The target is nucleoside 2-deoxyribosyltransferase: MSLLRPKKIYLAGGIHGLSEVQASEWRSYAAMMLMRHGMEVIDPLRGRRAADGYYNGASYNPAEIVLRDKNDILTSDAVLAEYTDPHRNYAGTSMEILFAYEHMKPVVVWSQYADSYWIRYHATIILPTLDDCIKFLANFW

The starting binder is a nanobody: QVQLQESGGGLVQAGGSLRLSCAASGSTLSNQLVTWYRQAPGKQREWVATMNPTGRPAYASSVEGRFTLSRDNAKNTVYLQMNSLKPEDTAVYYCNLYVGRLRYWGQGTQVTVSS

Co-folded model of the target and the binder:
């Protein structure tokens, strides 16, 4: 057992162009459930504001966002990646999945529709529901 | 060369039990991520259960309490004990091994649960 430090889970997924509910509600639920299992989360939405109810990345310096997100992944113990909407642009999430894989971080992909061989190759596991992802992470270590 | 062979499938009445085996050659199953999936006709393949690298199991909600994973390291085999089977458990069951950043699949074993 590890008594020194809770495992930290980075919450990757759609942000740009999404409503506050779409981006934050699942992250809030995941944080609550993961914390109940003795883990911590790293939420990329922390400190970001939704304008008129939507997250807009056009007003941010890409280097500041991307470098923080990469550092968050590097300090995490695993990534949980939301990949649930087959019509959504997941370019950033896909790059984060690759980055995590290259840095030996387990990647749990939450999806019923992720059939790309790029995602299937880089994901440790792809699971259909958020609760399944949480159960997997809670038992991984 | 890594190969996986599933076995233990068959026809069983609802409420019955089966034990599936996933035997590996070319790689050890100890300390590896071993996952059972299943696929019913006309449906997408779905996760059933995972034995994580430390030997701790996790289960899909639809099977939790009814299915149990175990591992026999001497036989290099993972077992899926399936109790209280239901017609909706009817599927081809596949074993998947994730090792060295590669995934290996068996050919599957058919489980049919009659009502």
């Amino acid at each position: 057992m590890s008594l020194l430090r809770p495992k930290k889970i980075y919450l990757a997924g759609g942000i740009h162009g999404l409503s506050e509910v779409q981006a934050s509600e699942w992250r809030s639920y995941a944080a609550m459930m993961l914390m109940r299992h003795g883990m911590e989360v790293i939420d990329p939405l922390r400190g970001r504001r939704a304008a008129d109810g939507y997250y807009n990345g056009a007003s941010y310096n890409p280097a500041e966002i991307v470098l923080r997100d990469k550092n968050d992944i590097l300090t995490s113990d695993a990534v949980l990646a939301e990949y649930t909407d087959p019509h959504r642009n997941y370019a950033g999430t896909s790059m984060e999945i690759l980055f995590a894989y290259e840095h030996m971080k387990p990647v749990v992909v939450w999806s019923q529709y992720a059939d790309s061989y790029w995602i299937r190759y880089h994901a440790t596991i792809i699971l259909p529901t958020l609760d399944d992802c949480i159960k997997f992470l809670a038992n991984f270590w | 060369q890594v190969q996986l062979q599933e076995s233990g499938g068959g026809l069983v009445q609802a409420g019955g039990s089966l034990r599936l085996s996933c035997a590996a050659s070319g790689s050890t199953l100890s300390n590896q991520l071993v996952t059972w999936y299943r696929q019913a006709p006309g449906k997408q393949r779905e996760w059933v259960a995972t034995m994580n690298p430390t030997g701790r199991p996790a289960y899909a909600s639809s099977v939790e309490g009814r299915f149990t994973l175990s591992r026999d390291n001497a036989k290099n085999t993972v077992y899926l004990q399936m109790n209280s089977l239901k017609p909706e458990d009817t599927a081809v069951y596949y074993c998947n091994l994730y090792v060295g950043r590669l995934r290996y699949w068996g050919q599957g074993t058919q489980v049919t649960v009659s009502s």

Both chains are numbered sequentially, with no antibody scheme. The site of interest includes the target's Y101 and M104, a stretch from R120 to P128, and a helix carrying D132, K135, F136 and N139, followed by F140 and W141. Every structure and binding outcome here is computed, and none has been measured.

## Position 52

The starting nanobody has no reliably modelled position on the target, so its N52, in CDR2, has no contacts to assign. What does N52S do?

Result: Predicted binding is greatly improved, and the substitution is kept. S52 hydrogen-bonds to the backbone of target N139 and F140 and rests against F140. The shorter side chain probably lets CDR2 settle close to the end of the helix.

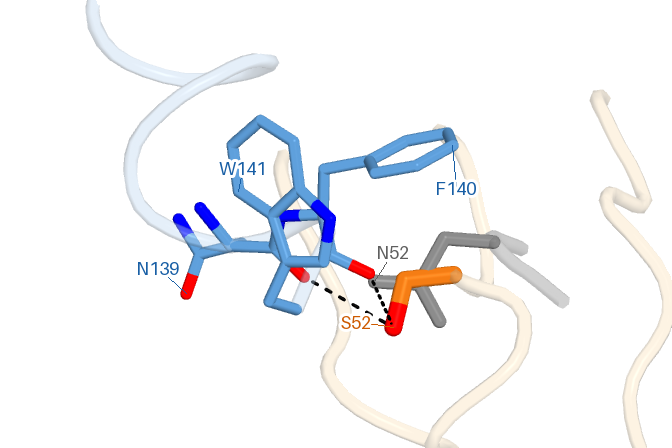
N52S is shown with the old side chain gray, the new one orange, and target N139, F140 and W141 blue. Only one of the repeated predictions is pictured each time, with dashes for its possible hydrogen bonds; only those that persist from model to model count as bonds in the text.

## Position 58

Binder A58, also in CDR2, only grazes target K135, F136 and N139. How does A58L fare?

Result: The variant ranks higher, making N52S/A58L the best design so far. L58 packs against K135 and F136, plausibly filling nonpolar space that alanine leaves open. Among other shifts, binder W47 gains contact with target P128, while binder E64 loses a salt bridge to K135.

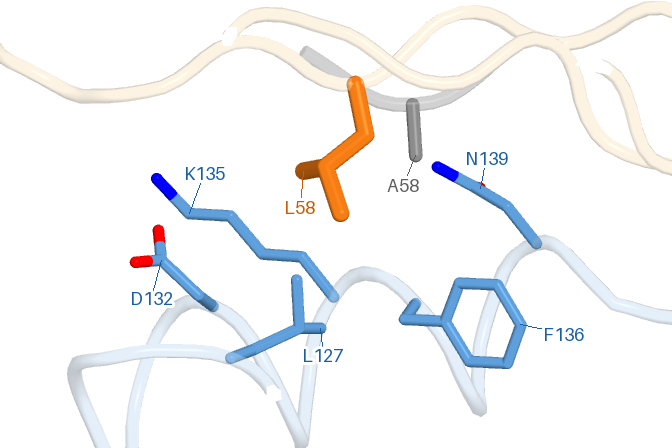
A58L is shown with target L127, D132, K135, F136 and N139.

## Position 57

Next door, binder P57 makes only glancing contact with target N139. What follows from P57L?

Result: Computed binding goes down sharply. L57 finds no lasting contact, and packing is lost between binder T50 and target F136 and between binder S52 and target N139. Proline's rigid ring may hold CDR2 in the shape its neighbours need.

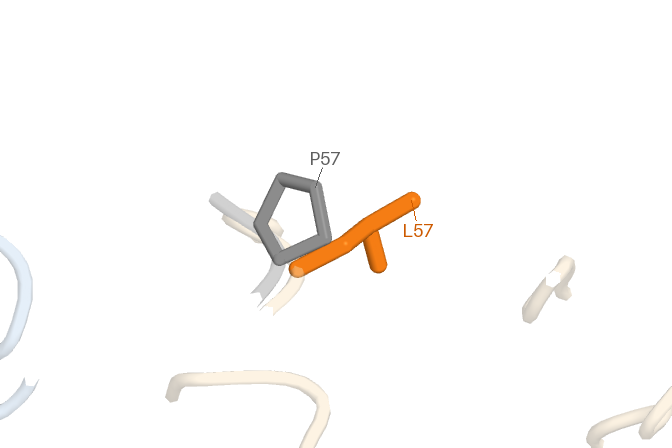
P57L is shown, with no target residue near enough to draw.

## Position 35

Binder T35, in CDR1, brushes target I125. What happens with T35H?

Result: This is a far poorer predicted binder, which can no longer be placed on the target with confidence. A histidine ring may be too bulky for the space that threonine occupies.

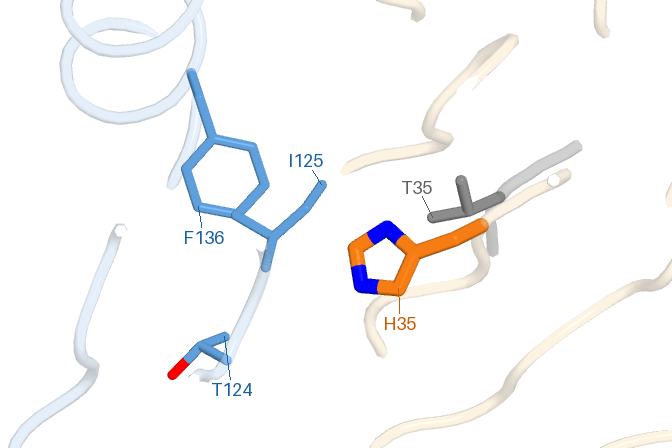
T35H is shown with target T124, I125 and F136.

## Positions 33 and 59

Binder L33, in CDR1, lies against target F136, while Y59, in CDR2, just reaches target D132. How does L33R/Y59E compare?

Result: Predicted binding is greatly reduced, and no dependable arrangement of the complex emerges. A charge beside the nonpolar F136 could be costly, but the two substitutions cannot be judged separately.

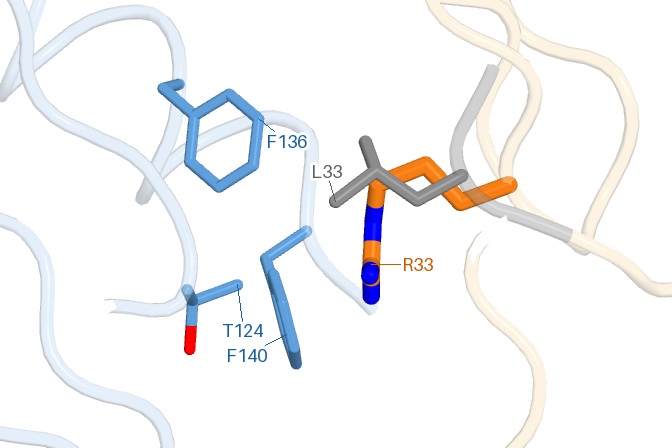
L33R is shown with target T124, F136 and F140.

## Positions 59 and 98

Binder Y59 lightly touches target D132, and Y98, in CDR3, packs against target T124. What should we expect of Y59W/Y98R?

Result: The pair ranks far lower. W59 still only skims D132, while R98 keeps the T124 contact and adds a hydrogen bond to the backbone of target A123. These contacts do not explain the drop.

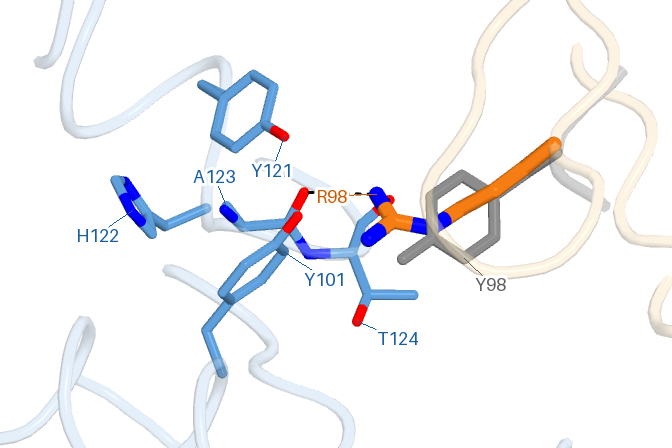
Y98R is shown with target Y101, Y121, H122, A123 and T124.

## Positions 33 and 56

Binder L33 sits on target F136. R56, in CDR2, packs against target N139 and hydrogen-bonds to the backbone of N139 and W141. Where does L33S/R56F land?

Result: Predicted binding is essentially unchanged, and the variant is not carried forward. S33 still meets F136, and F56 lies against target K135 and N139 without arginine's hydrogen bonds. Binder S52 and P53 gain packing with F136, and binder T54 forms a backbone-to-backbone hydrogen bond with N139, so gains may offset losses.

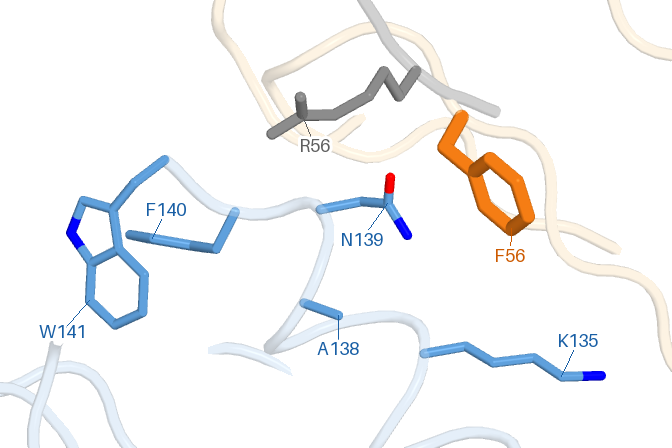
R56F is shown with target K135, A138, N139, F140 and W141.

## Position 59

Binder Y59 has only its faint contact with target D132. What does Y59W do alone?

Result: It is predicted to be deleterious. W59 touches D132 just as faintly, and binder S52 loses its packing against target N139, perhaps because the larger ring nudges CDR2. Since Y59W/Y98R falls further, Y98R probably adds a cost of its own.

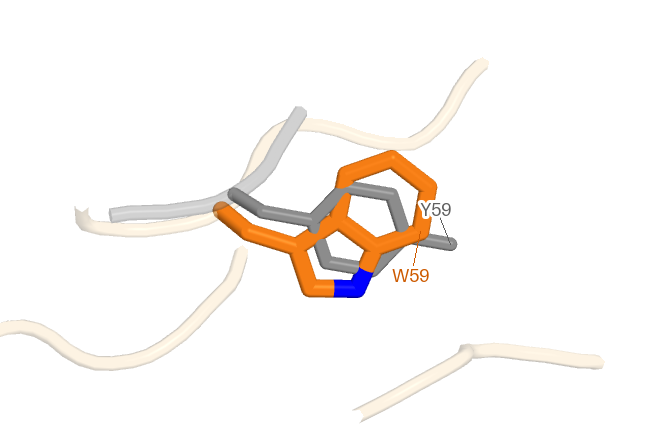
Y59W is shown, with no target residue within drawing range.

## Positions 58 and 103

Binder L58 packs against target K135 and F136, and R103, in CDR3, hydrogen-bonds to the backbone of target A123 and T124. What comes of L58F/R103Q?

Result: Computed binding goes down. F58 keeps both partners, Q103 bonds to the backbone of target R120 and A123, and the backbone of binder R101 gains a hydrogen bond to target Y101. The contacts offer no clear cause, and either substitution could be responsible.

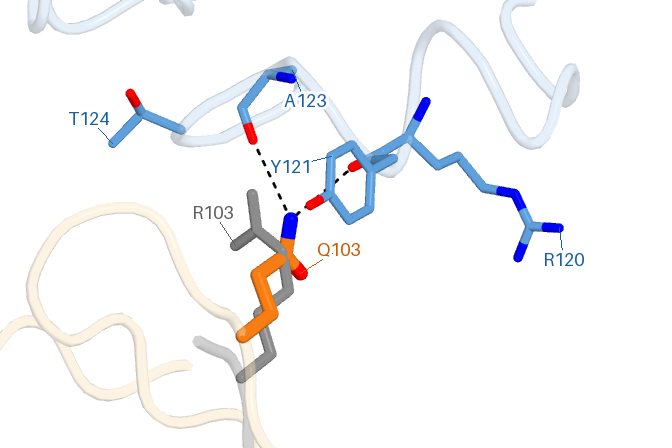
R103Q is shown with target R120, Y121, A123 and T124.

## Aspartate at 58

Binder L58 touches both the positively charged K135 and the aromatic F136 of the target. How is L58D received?

Result: The variant ranks far below the best design so far. D58 lies against K135 without forming a salt bridge, and the F136 contact disappears. A carboxylate is probably a poor match for this nonpolar surface.

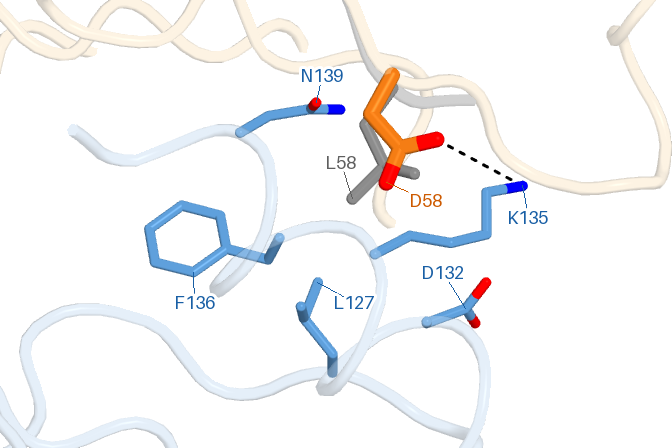
L58D is shown with target L127, D132, K135, F136 and N139.

## Positions 35 and 101

Binder T35 grazes target I125. Binder R101, in CDR3, packs against target Y101 and M104 and hydrogen-bonds to that tyrosine's backbone. What does T35A/R101F bring?

Result: Predicted binding is reduced. A35 has no persistent contact, and binder S52 stops packing against target N139. F101 spreads across target Y101, M104, K105 and P106, bonding to Y101 through its own backbone. Losing arginine's hydrogen bond or threonine's light contact might matter, but neither is isolated here.

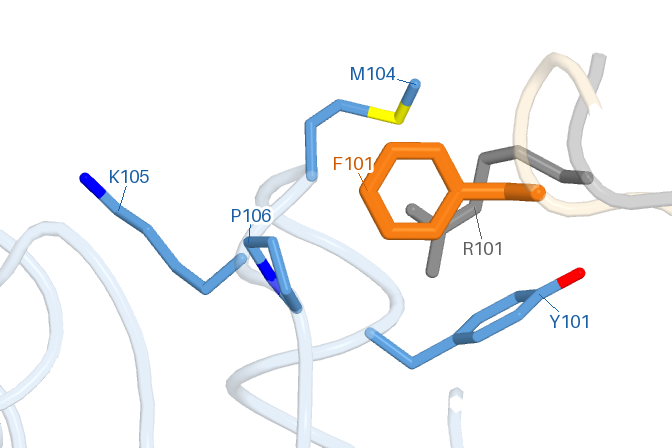
R101F is shown with target Y101, M104, K105 and P106.

## Position 103

Binder R103 hydrogen-bonds to the target backbone at A123 and T124. What is the effect of R103Y?

Result: The variant is a poorer predicted binder. Y103 bonds to the same two residues, but binder T50 loses contact with target F136. Arginine's flexibility and positive charge may suit this stretch of backbone better than a rigid ring does.

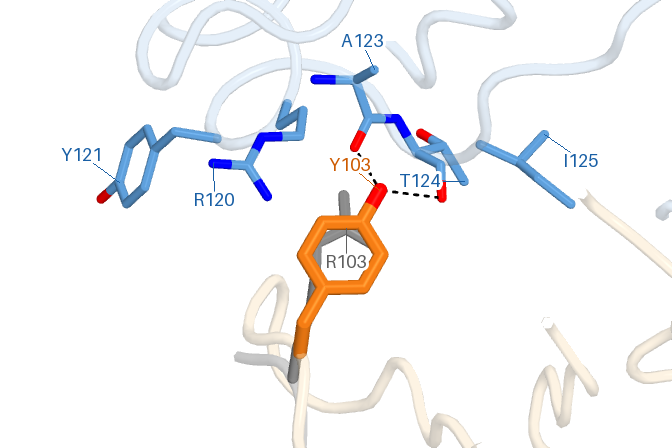
R103Y is shown with target R120, Y121, A123, T124 and I125.

## Serine at 58

Return to binder L58, resting on target K135 and F136. Which way does L58S go?

Result: It ranks lower. S58 only skims the helix, and binder W47, T50 and S52 lose packing with target P128, I125 and N139, respectively. K135 gains a hydrogen bond from binder S61 and a salt bridge with binder E64, but these apparently cannot replace leucine's nonpolar bulk.

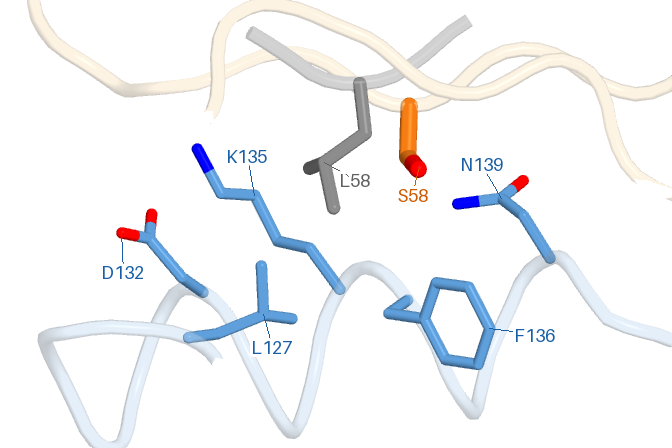
L58S is shown with target L127, D132, K135, F136 and N139.

## Positions 53 and 58

In CDR2, binder P53 lies against target F140, and L58 against target K135 and F136. How does P53I/L58F perform?

Result: The pair is predicted to be strongly deleterious. Both positions keep their partners, with I53 adding target W141 and F58 adding target N139. Binder Y59 and E64 gain polar contacts with K135, but W47 loses target P128, T50 loses target I125, and T54 moves its hydrogen bond from N139 to W141. The larger side chains may shift the nanobody's seating, though their shares are unknown.

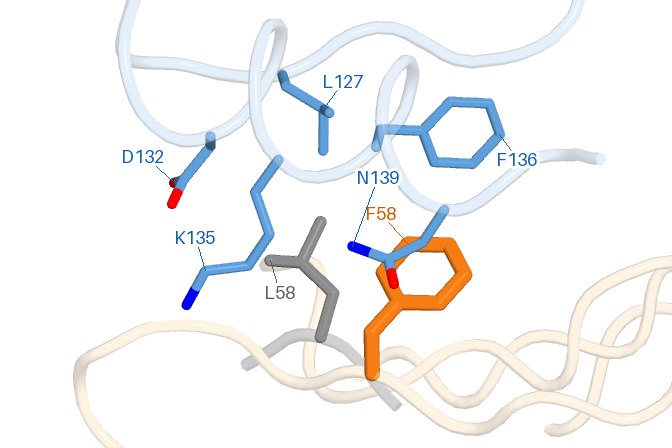
L58F is shown with target L127, D132, K135, F136 and N139.

## Position 101

Binder R101 rests on target Y101 and M104 and bonds to the backbone of the former. What about R101Y?

Result: Computed binding goes down steeply. The new tyrosine keeps both packing partners, hydrogen-bonds to the backbone of M104, and uses its own backbone to bond to target Y101. The bond to the target's Y101 backbone is gone, as with phenylalanine, which may contribute but hardly explains so large a drop.

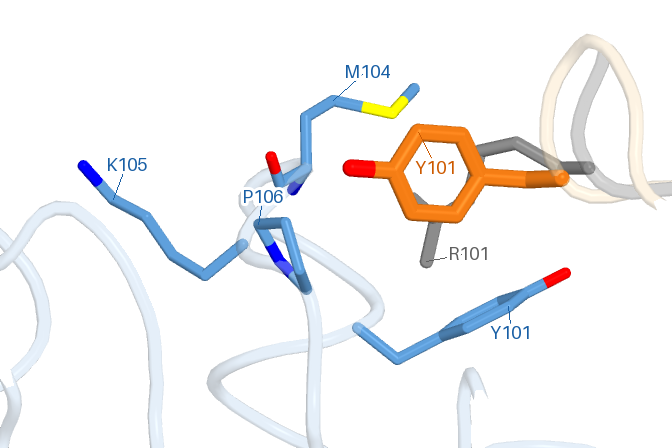
R101Y is shown with target Y101, M104, K105 and P106.

## Positions 54 and 101

Binder T54, in CDR2, hydrogen-bonds to the backbone of target N139 and touches W141, while binder R101 engages target Y101 and M104. What happens with T54P/R101Q?

Result: Predicted binding is improved, and both substitutions are kept. P54 gives up the hydrogen bond and packs against target F140 and W141, while binder S52 loses its N139 packing. Q101 retains arginine's packing and its bond to the target's Y101 backbone, adding another to Y101 through its own backbone. Proline may stiffen the loop against the two rings, but either substitution could supply the gain.

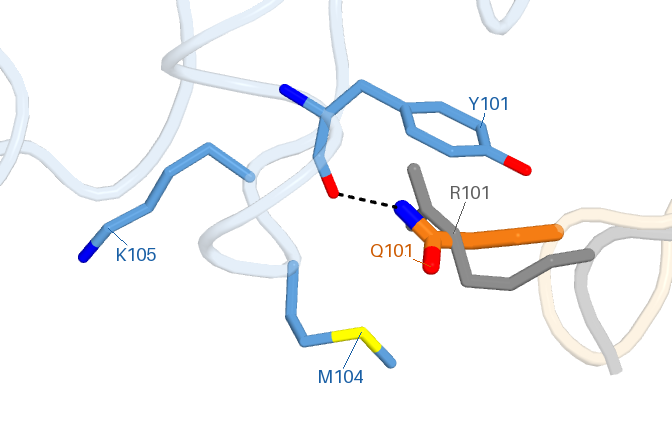
R101Q is shown with target Y101, M104 and K105.

## What the target wants

The best design overall carries N52S/T54P/A58L/R101Q, ranks far above the start, and has a confidently predicted interface: QVQLQESGGGLVQAGGSLRLSCAASGSTLSNQLVTWYRQAPGKQREWVATMSPPGRPLYASSVEGRFTLSRDNAKNTVYLQMNSLKPEDTAVYYCNLYVGQLRYWGQGTQVTVSS

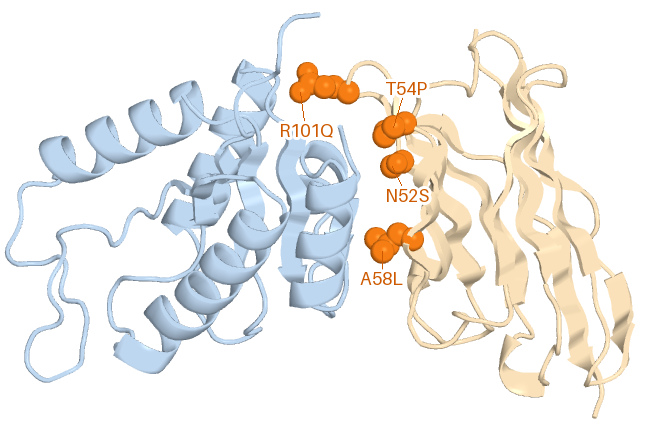
The final complex is shown with the target pale blue, the binder pale orange, and side chains that differ from the start as orange spheres.

The predictions favor a CDR2 that fits closely around the target's last helix and aromatic tail. That means a small serine at binder position 52 to bond with the target's N139 backbone, compact prolines at 53 and 54 against F140 (the latter also meeting W141), and a medium-sized nonpolar leucine at 58 on K135 and F136. Binder L33, W47 and T50 extend the packing across target I125, L127, P128 and F136, and positions 33 and 56 tolerate at least one joint change.

In CDR3, the predictions favor tyrosine at 98 against target T124, and flexible hydrogen-bond donors that reach the target backbone: glutamine or arginine at 101, and arginine at 103.

They disfavor aromatic rings at binder positions 101 and 103, small polar or acidic residues at 58, histidine at 35, tryptophan at 59, and leucine in place of P57. Phenylalanine at 58 appears only in pairs, both ranking lower. Added contacts alone do not ensure better predicted binding, and residues that scarcely reach the target can still matter greatly.